The binder covered a surface of the Rhynchospora BolA-like protein that ran from a helix bearing leucines and arginines, across a neighbouring strand, to the C-terminal region. Nothing was tested at the bench: all structures and effects on binding were model predictions.

Target sequence: MGVTKEEVETTLTSALKPTHLEVIDTSGGCGASFEVEIVSEQFEGKRLLERHRLVNTALAEQMKQIHALSIKKALTPAQWKPEDKPQE

Starting minibinder, 89 residues: SEEELEKIVEEIERMTPEELKELVERIYREHEDEPYYPAESDEEEILLALAYEVVNFLKNNSPGELEKVKEFAIKQARNIIEQYRRIQQ

Backbone model:
């Protein structure tokens, strides 16, 4: 019914070809709120605002139904360090 | 300059939810038609990135949730500042 985590993942993968992507549904599975960590070479040479705009543009259709999107990280592979990886 | 970035969060904390809403909606409207607008300062870049996230929150949540906007905005401002530091102007 709402936007699925998998739909967000598929859309961002297709648009930005990330080397790392983590999408978390923060609305308890309702698809209303997501947190995103994305690492992509396409962010190379781009400032923070441009990187955020690339993500928002890719998700333009989904954003019509998503209540909150938090971009936790938008990094290049060179900027992504081992200490950034989540621990379980 | 790092101290200046932390003051952004403090300024947001001092705002009422209504003041914050007015600020972010104005920023969003002023730049809505210019998606590639380059920010003129570090503070402006952070505020523009924040405004996009907060306006989306406001558009998709009821008016009764306005009180939650500050909590969301502060969380996102800290995330954005951290990202900004990582990217290094």
């Amino acid at each position: 019914m709402g936007v699925t985590k998998e739909e967000v993942e598929t859309t961002l993968t297709s648009a930005l070809k990330p080397t790392h992507l983590e999408v978390i549904d923060t609305s308890g599975g309702c698809g209303a709120s997501f947190e995103v960590e994305i690492v992509s070479e396409q962010f190379e040479g781009k400032r923070l605002l441009e990187r955020h705009r690339l993500v928002n543009t890719a998700l333009a259709e989904q954003m019509k139904q998503i209540h909150a999107l938090s971009i936790k990280k938008a990094l290049t592979p060179a900027q992504w360090k081992p200490e950034d990886k989540p621990q379980e | 300059s790092e101290e200046e970035l932390e003051k952004i969060v403090e300024e947001i904390e001092r705002m009422t939810p209504e003041e914050l809403k007015e600020l972010v909606e104005r920023i969003y409207r002023e730049h809505e038609d210019e998606p590639y607008y380059p920010a003129e300062s570090d503070e402006e870049e952070i505020l523009l990135a924040l405004a996009y996230e907060v306006v989306n929150f406001l558009k998709n949540n009821s008016p009764g949730e306005l009180e939650k906007v500050k909590e969301f905005a502060i969380k996102q401002a800290r995330n954005i500042i951290e990202q900004y530091r990582r990217i290094q102007q």

Each mutant was built on the best design so far, the baseline, and compared with it. Residues are the binder's unless marked as the target's.

## Mutant 1

Leucine 48 to valine, asparagine 79 to aspartate and glutamine 83 to serine came together. Leu48 had touched target Leu49, Asn79 target Lys72, and Gln83 target Leu48, His52, Ile71 and Lys72. For this variant, predicted binding probably persisted unchanged, and the baseline stayed. Val48 and Asp79 kept their partners, while Ser83 retained only a hydrogen bond to the target Lys72 backbone, suggesting that glutamine was not indispensable.

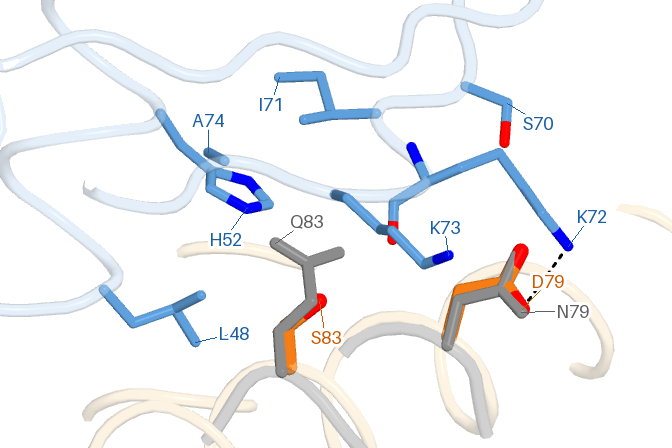
Glutamine 83 to serine and asparagine 79 to aspartate, old side chains gray and new orange, with target residues including His52 and Lys72 in blue. Dashes in these pictures mark polar contacts in a single prediction; the discussion ignores those that don't recur across predictions.

## Mutant 2

Alanine 49 to phenylalanine joined glutamine 83 to isoleucine and tyrosine 84 to isoleucine. Ala49 had grazed target Leu49 and His52; the other two lay against target Leu48. The computed result was far weaker binding, and the mutant was discarded. No reliable pose emerged, so crowding or lost hydrogen bonds remained guesses.

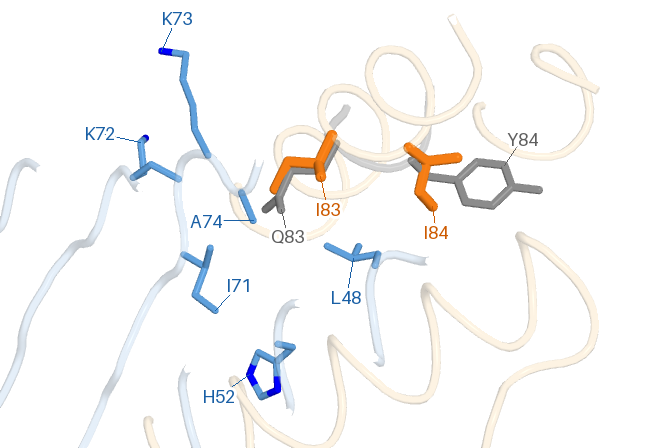
Glutamine 83 and tyrosine 84 to isoleucine, near target Leu48, His52 and Lys72.

## Mutant 3

The substitutions were proline 35 to aspartate, glutamate 45 to lysine and glutamine 83 to histidine. Pro35's backbone had hydrogen-bonded to target Arg53, Glu45 had paired with target Arg47, and Gln83 had linked the target's helix and strand. Following these changes, the binder was expected to bind far less tightly and was dropped. Its placement became uncertain. Lysine may have repelled target Arg47, but no substitution was isolated.

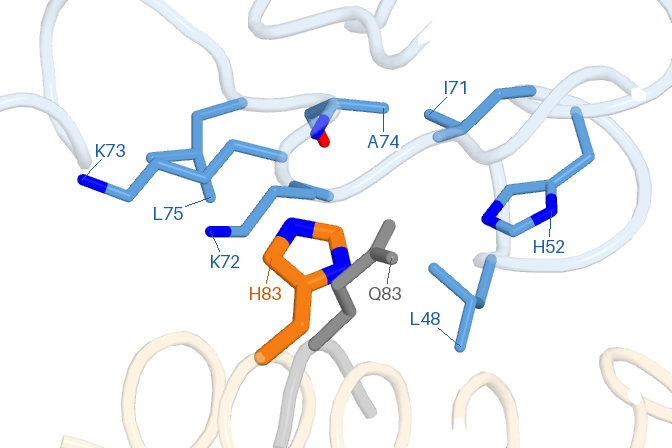
Glutamine 83 to histidine, beside target His52, Ile71 and Lys72.

## Mutant 4

Asparagine 79 to phenylalanine altered a helix 4 residue resting on target Lys72. By prediction this was likely an improvement, and it became the baseline. The ring kept that contact, plausibly covering the lysine's hydrocarbon stem better. Elsewhere, Tyr36 reached target Arg53, and the Ala39 backbone bonded to target Arg47.

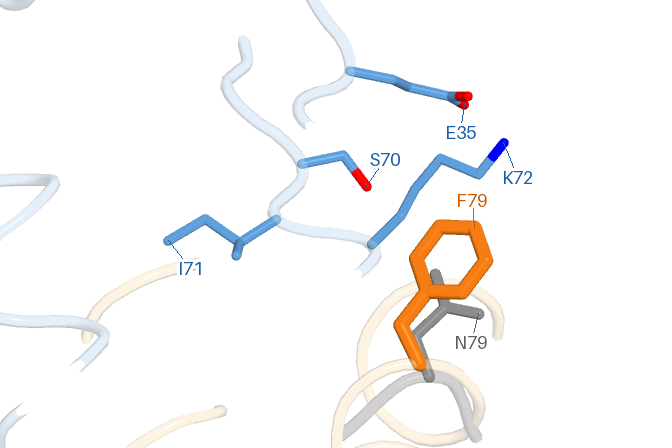
Asparagine 79 to phenylalanine, with target Glu35, Ser70, Ile71 and Lys72.

## Mutant 5

Tyrosine 36 to leucine replaced a loop residue lying against target Arg53. With leucine swapped in, the modelled binder ended up binding much like the baseline, which was retained. Leu36 met target Glu50 while Pro35 settled against target Arg53, perhaps compensating.

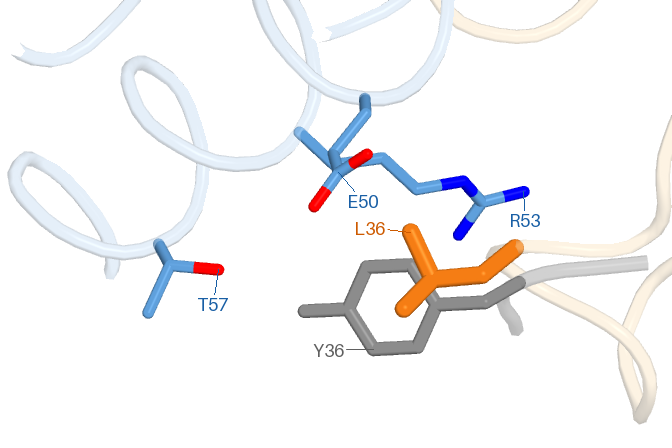
Tyrosine 36 to leucine, near target Glu50 and Arg53.

## Mutant 6

Three loop substitutions were combined: tyrosine 36 to phenylalanine, proline 38 to aspartate and asparagine 61 to histidine. The originals had, respectively, leaned on target Arg53, brushed target Arg47 and bonded to the target His67 backbone. The predicted verdict was no gain, no loss, so none was kept. All three replacements made only glancing contact, suggesting that the original interactions contributed little.

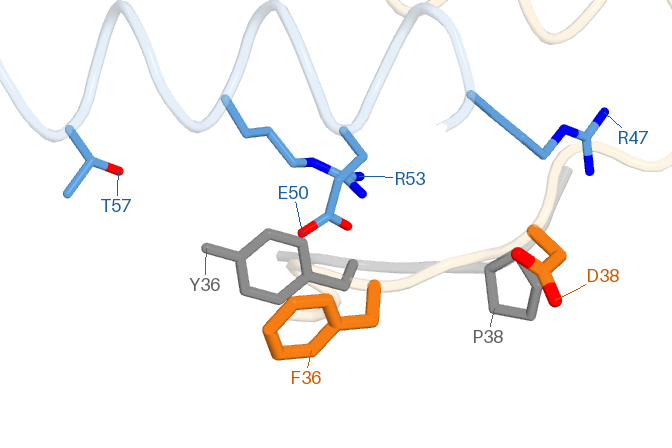
Tyrosine 36 to phenylalanine and proline 38 to aspartate, near target Arg47 and Arg53.

## Mutant 7

Alanine 39 to arginine accompanied leucine 48 to tyrosine and asparagine 61 to histidine. Their target partners had been Arg47, Leu49 and His67, respectively. For this variant, modelled binding probably held steady, and the baseline stood. Arg39 found no lasting partner, but Tyr48 and His61 kept their neighbours, which may explain the tolerance.

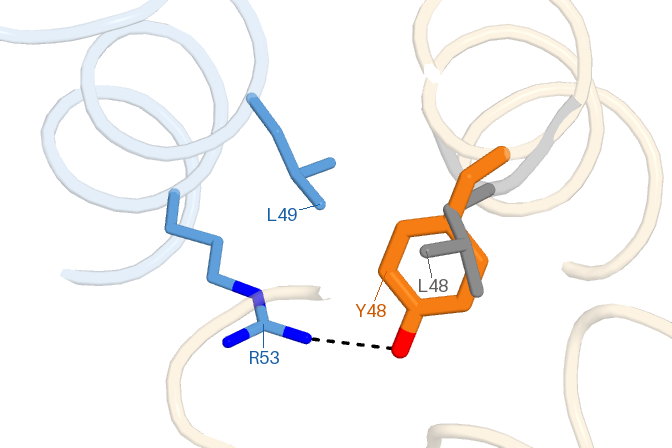
Leucine 48 to tyrosine, beside target Leu49 and Arg53.

## Mutant 8

Histidine 31 to tyrosine changed a helix 2 residue with no stable target contact. Computation gave essentially unaltered binding, and histidine stayed. Tyr31 reached target Leu49 and hydrogen-bonded to target Arg53; why this brought no benefit was unclear.

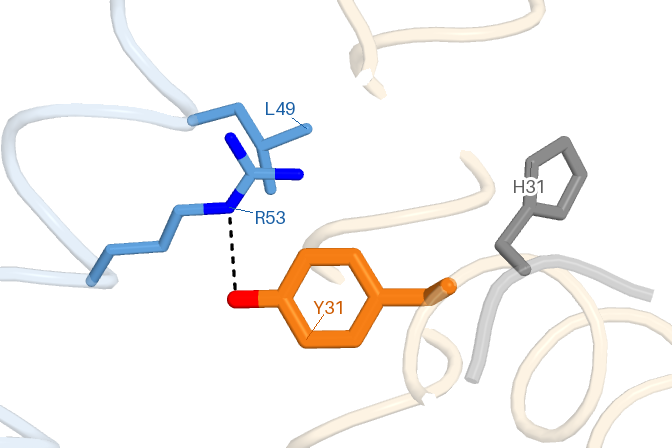
Histidine 31 to tyrosine, with target Leu49 and Arg53.

## Mutant 9

Arginine 29 to glutamate came with asparagine 60 to alanine and glutamine 76 to asparagine. Arg29 had lacked a steady partner, Asn60 had bonded to the backbones of target Met63 and Ile66, and Gln76 to target Ser70. After these substitutions, the binder was predicted to bind more tightly, and all three entered the baseline. Glu29 stayed unengaged, Ala60 touched only target His67, and Asn76 preserved the hydrogen bond. Phe79 spread onto target Glu35 and Ser70, a possible source of the gain, though no single substitution could be credited.

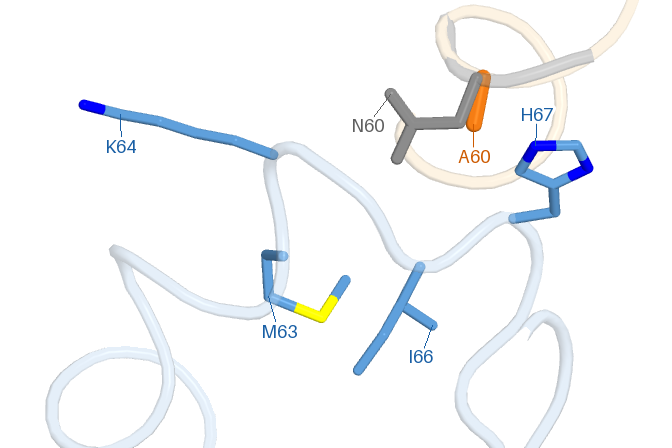
Asparagine 60 to alanine, near target Met63, Ile66 and His67.

## Mutant 10

Alanine 49 to valine enlarged a helix 3 residue touching target Leu48. With valine swapped in, the design ended up a stronger predicted binder and became the baseline. Val49 contacted target Leu48, Leu49 and His52, probably filling spare room against that helix. Binder Tyr52 and Glu53 also closed onto target His52, although Glu45 lost some contacts.

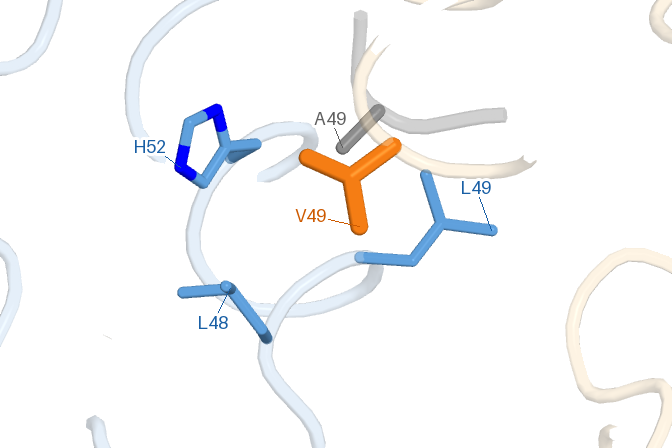
Alanine 49 to valine, with target Leu48, Leu49 and His52.

## Mutant 11

Glutamate 40 to isoleucine affected a loop residue without a persistent target partner. This variant was one to drop, as it was computed to bind worse. Ile40 had no steady partner either, so direct contacts offered no explanation. Tyr37 lost its backbone bond to target Arg47, hinting at a shifted loop.

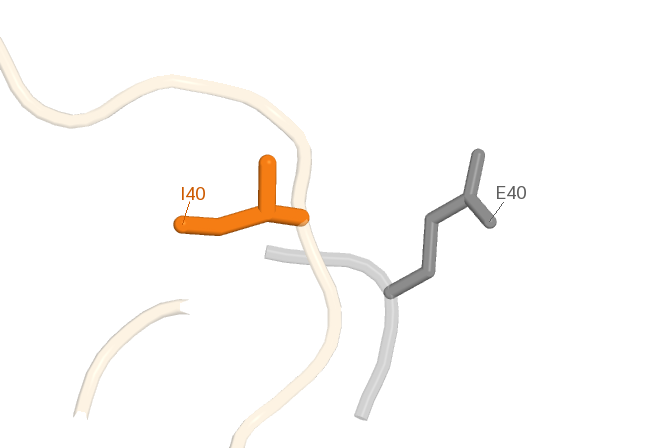
Glutamate 40 to isoleucine, with no target residue near enough to draw.

## Mutant 12

Proline 38 to tyrosine, leucine 48 to isoleucine and phenylalanine 57 to tyrosine were combined. Pro38 had skimmed target Arg47, Leu48 had skimmed target Leu49, and Phe57 had rested on target Ala68. For this variant, predicted binding probably deteriorated sharply, and it was rejected. Each replacement packed against the same partner, while Tyr52 left target His52 and Asn56. The contacts did not reveal which substitution was responsible.

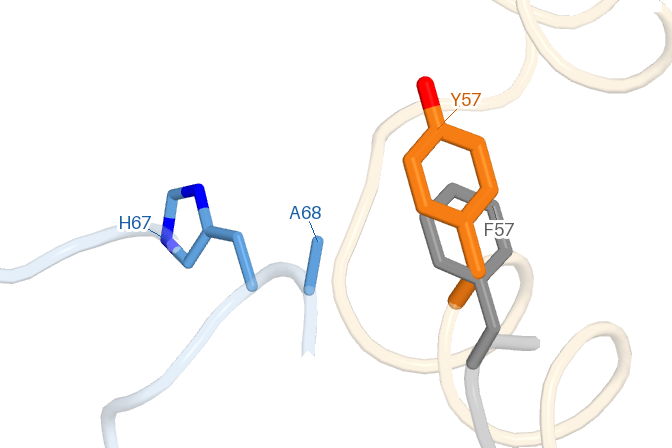
Phenylalanine 57 to tyrosine, beside target His67 and Ala68.

## Mutant 13

Valine 49 to tyrosine changed the residue seated among target Leu48, Leu49 and His52. The calculation returned much weaker binding, so valine remained. Tyr49 hydrogen-bonded to target His52 but lost target Leu48, and Tyr52 lost target Leu49 and Arg53. The ring was probably too large, consistent with the earlier mutant containing Phe49.

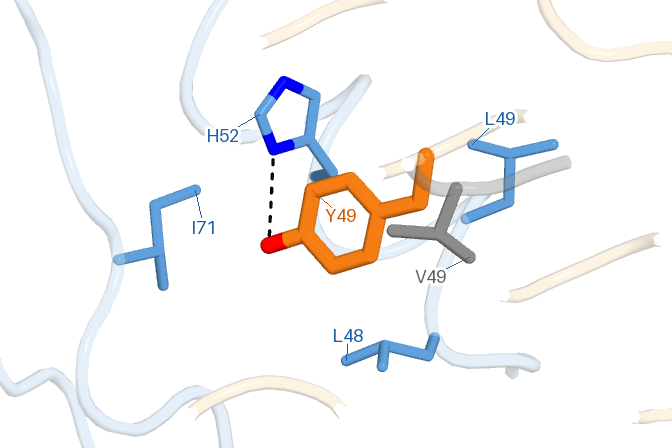
Valine 49 to tyrosine, among target Leu48, Leu49, His52 and Ile71.

## Mutant 14

Glutamate 53 to glutamine neutralised a helix 3 residue hydrogen-bonded to target His52 and Asn56. Following this substitution, the binder was expected to hold less tightly, and glutamate was kept. Gln53 made neither bond and only brushed the surface, suggesting that these partners preferred a carboxylate acceptor.

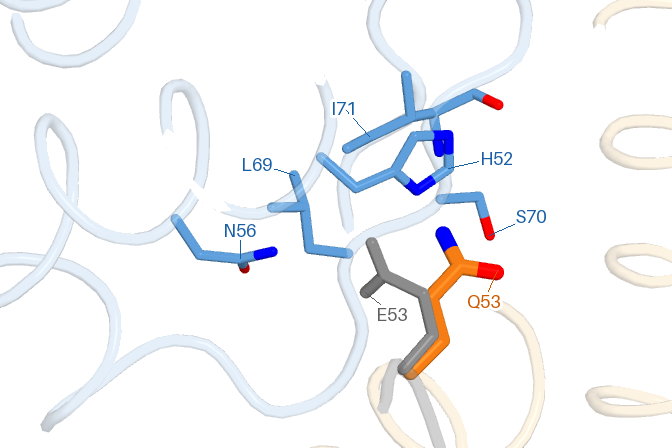
Glutamate 53 to glutamine, near target His52 and Asn56.

## Mutant 15

Isoleucine 87 to tryptophan replaced a residue late in helix 4 that lay against target Leu48 and Arg51. In the model this was likely a large setback, and it was not adopted. Trp87 kept target Arg51 but exchanged target Leu48 for target Arg47. The bulky indole presumably could not fit against the leucine.

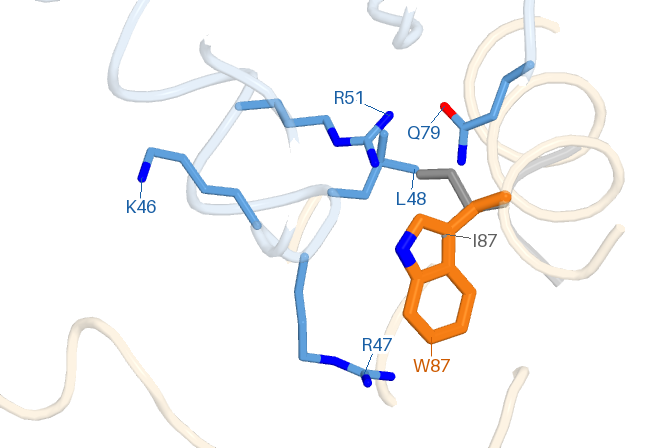
Isoleucine 87 to tryptophan, with target Arg47, Leu48 and Arg51.

## Mutant 16

Phenylalanine 79 to isoleucine changed the residue spanning target Glu35, Ser70, Ile71 and Lys72. With isoleucine in place, the design ended up a far weaker predicted binder, so phenylalanine stayed. Ile79 reached only target Lys72. The ring's broad, flat shape apparently mattered more than hydrophobicity alone.

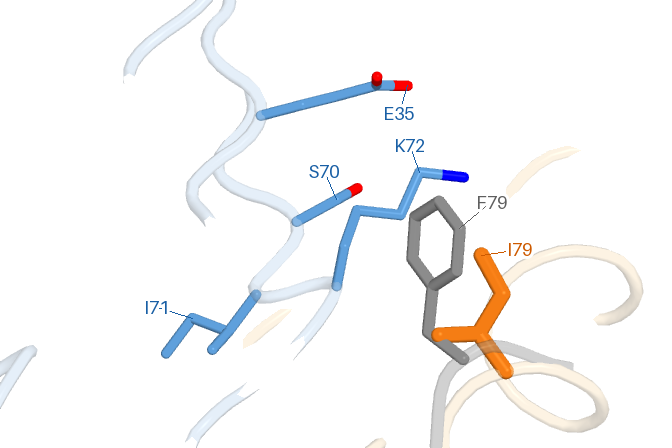
Phenylalanine 79 to isoleucine, beside target Glu35, Ser70, Ile71 and Lys72.

## Mutant 17

Tyrosine 36 to leucine joined leucine 48 to alanine and tyrosine 84 to leucine. Tyr36 had contacted target Arg47 and Glu50, Leu48 had grazed target Leu49, and Tyr84 target Leu48. The computed verdict was neither gain nor loss, leaving the baseline in place. All three replacements touched the target only lightly, suggesting peripheral positions.

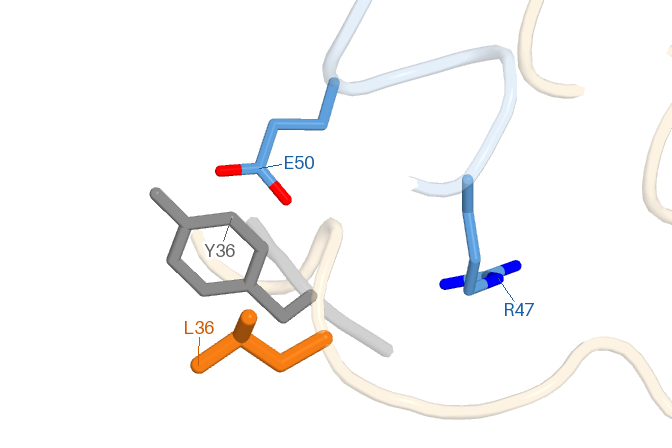
Tyrosine 36 to leucine, near target Arg47 and Glu50.

## Mutant 18

Lysine 75 to asparagine altered a helix 4 residue salt-bridged to target Glu35. For this variant, modelled binding probably deteriorated, and lysine was retained. Asn75 made no lasting contact, presumably because a short, neutral side chain could not replace the ion pair.

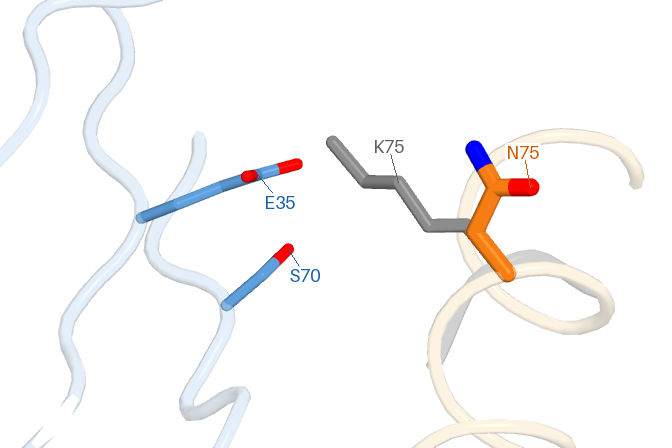
Lysine 75 to asparagine, with target Glu35 and Ser70.

## What the predictions favored

The best design was mutant 10, which carried Glu29, Val49, Ala60, Asn76 and Phe79 and was predicted to bind far better than the start, with a confidently modelled interface.

Final sequence: SEEELEKIVEEIERMTPEELKELVERIYEEHEDEPYYPAESDEEEILLVLAYEVVNFLKANSPGELEKVKEFAIKNARFIIEQYRRIQQ

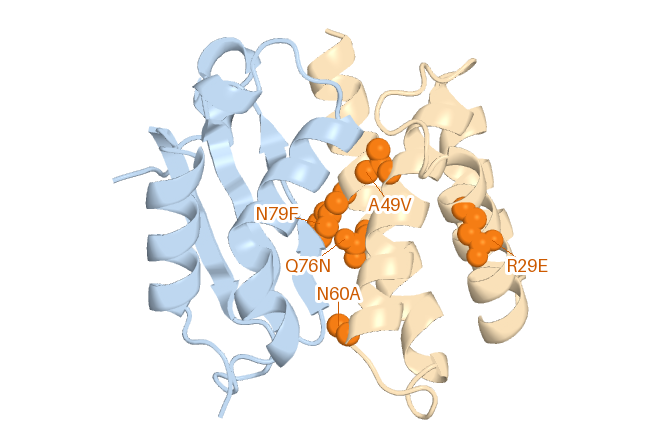
The final complex, target pale blue and binder pale orange, with side chains that differ from the start as orange spheres.

Against the target helix, the predictions favored compact, branched hydrophobic residues: valine at binder position 49 and isoleucine at 87, both touching target Leu48. Over the target strand around Ser70 and Lys72, they favored phenylalanine at 79. Charged residues supported this packing, with Glu53 facing target His52 and Asn56, and Lys75 pairing with target Glu35. Glu45, Tyr52, Phe57, Asn76 and Gln83 also lined the interface, though none was changed alone.

The predictions argued against large rings at 49 or 87, isoleucine at 79 or 40, and neutral amides at 53 or 75. Binder positions 31, 36, 48 and 61 tolerated substitutions, but new contacts there brought no predicted gain.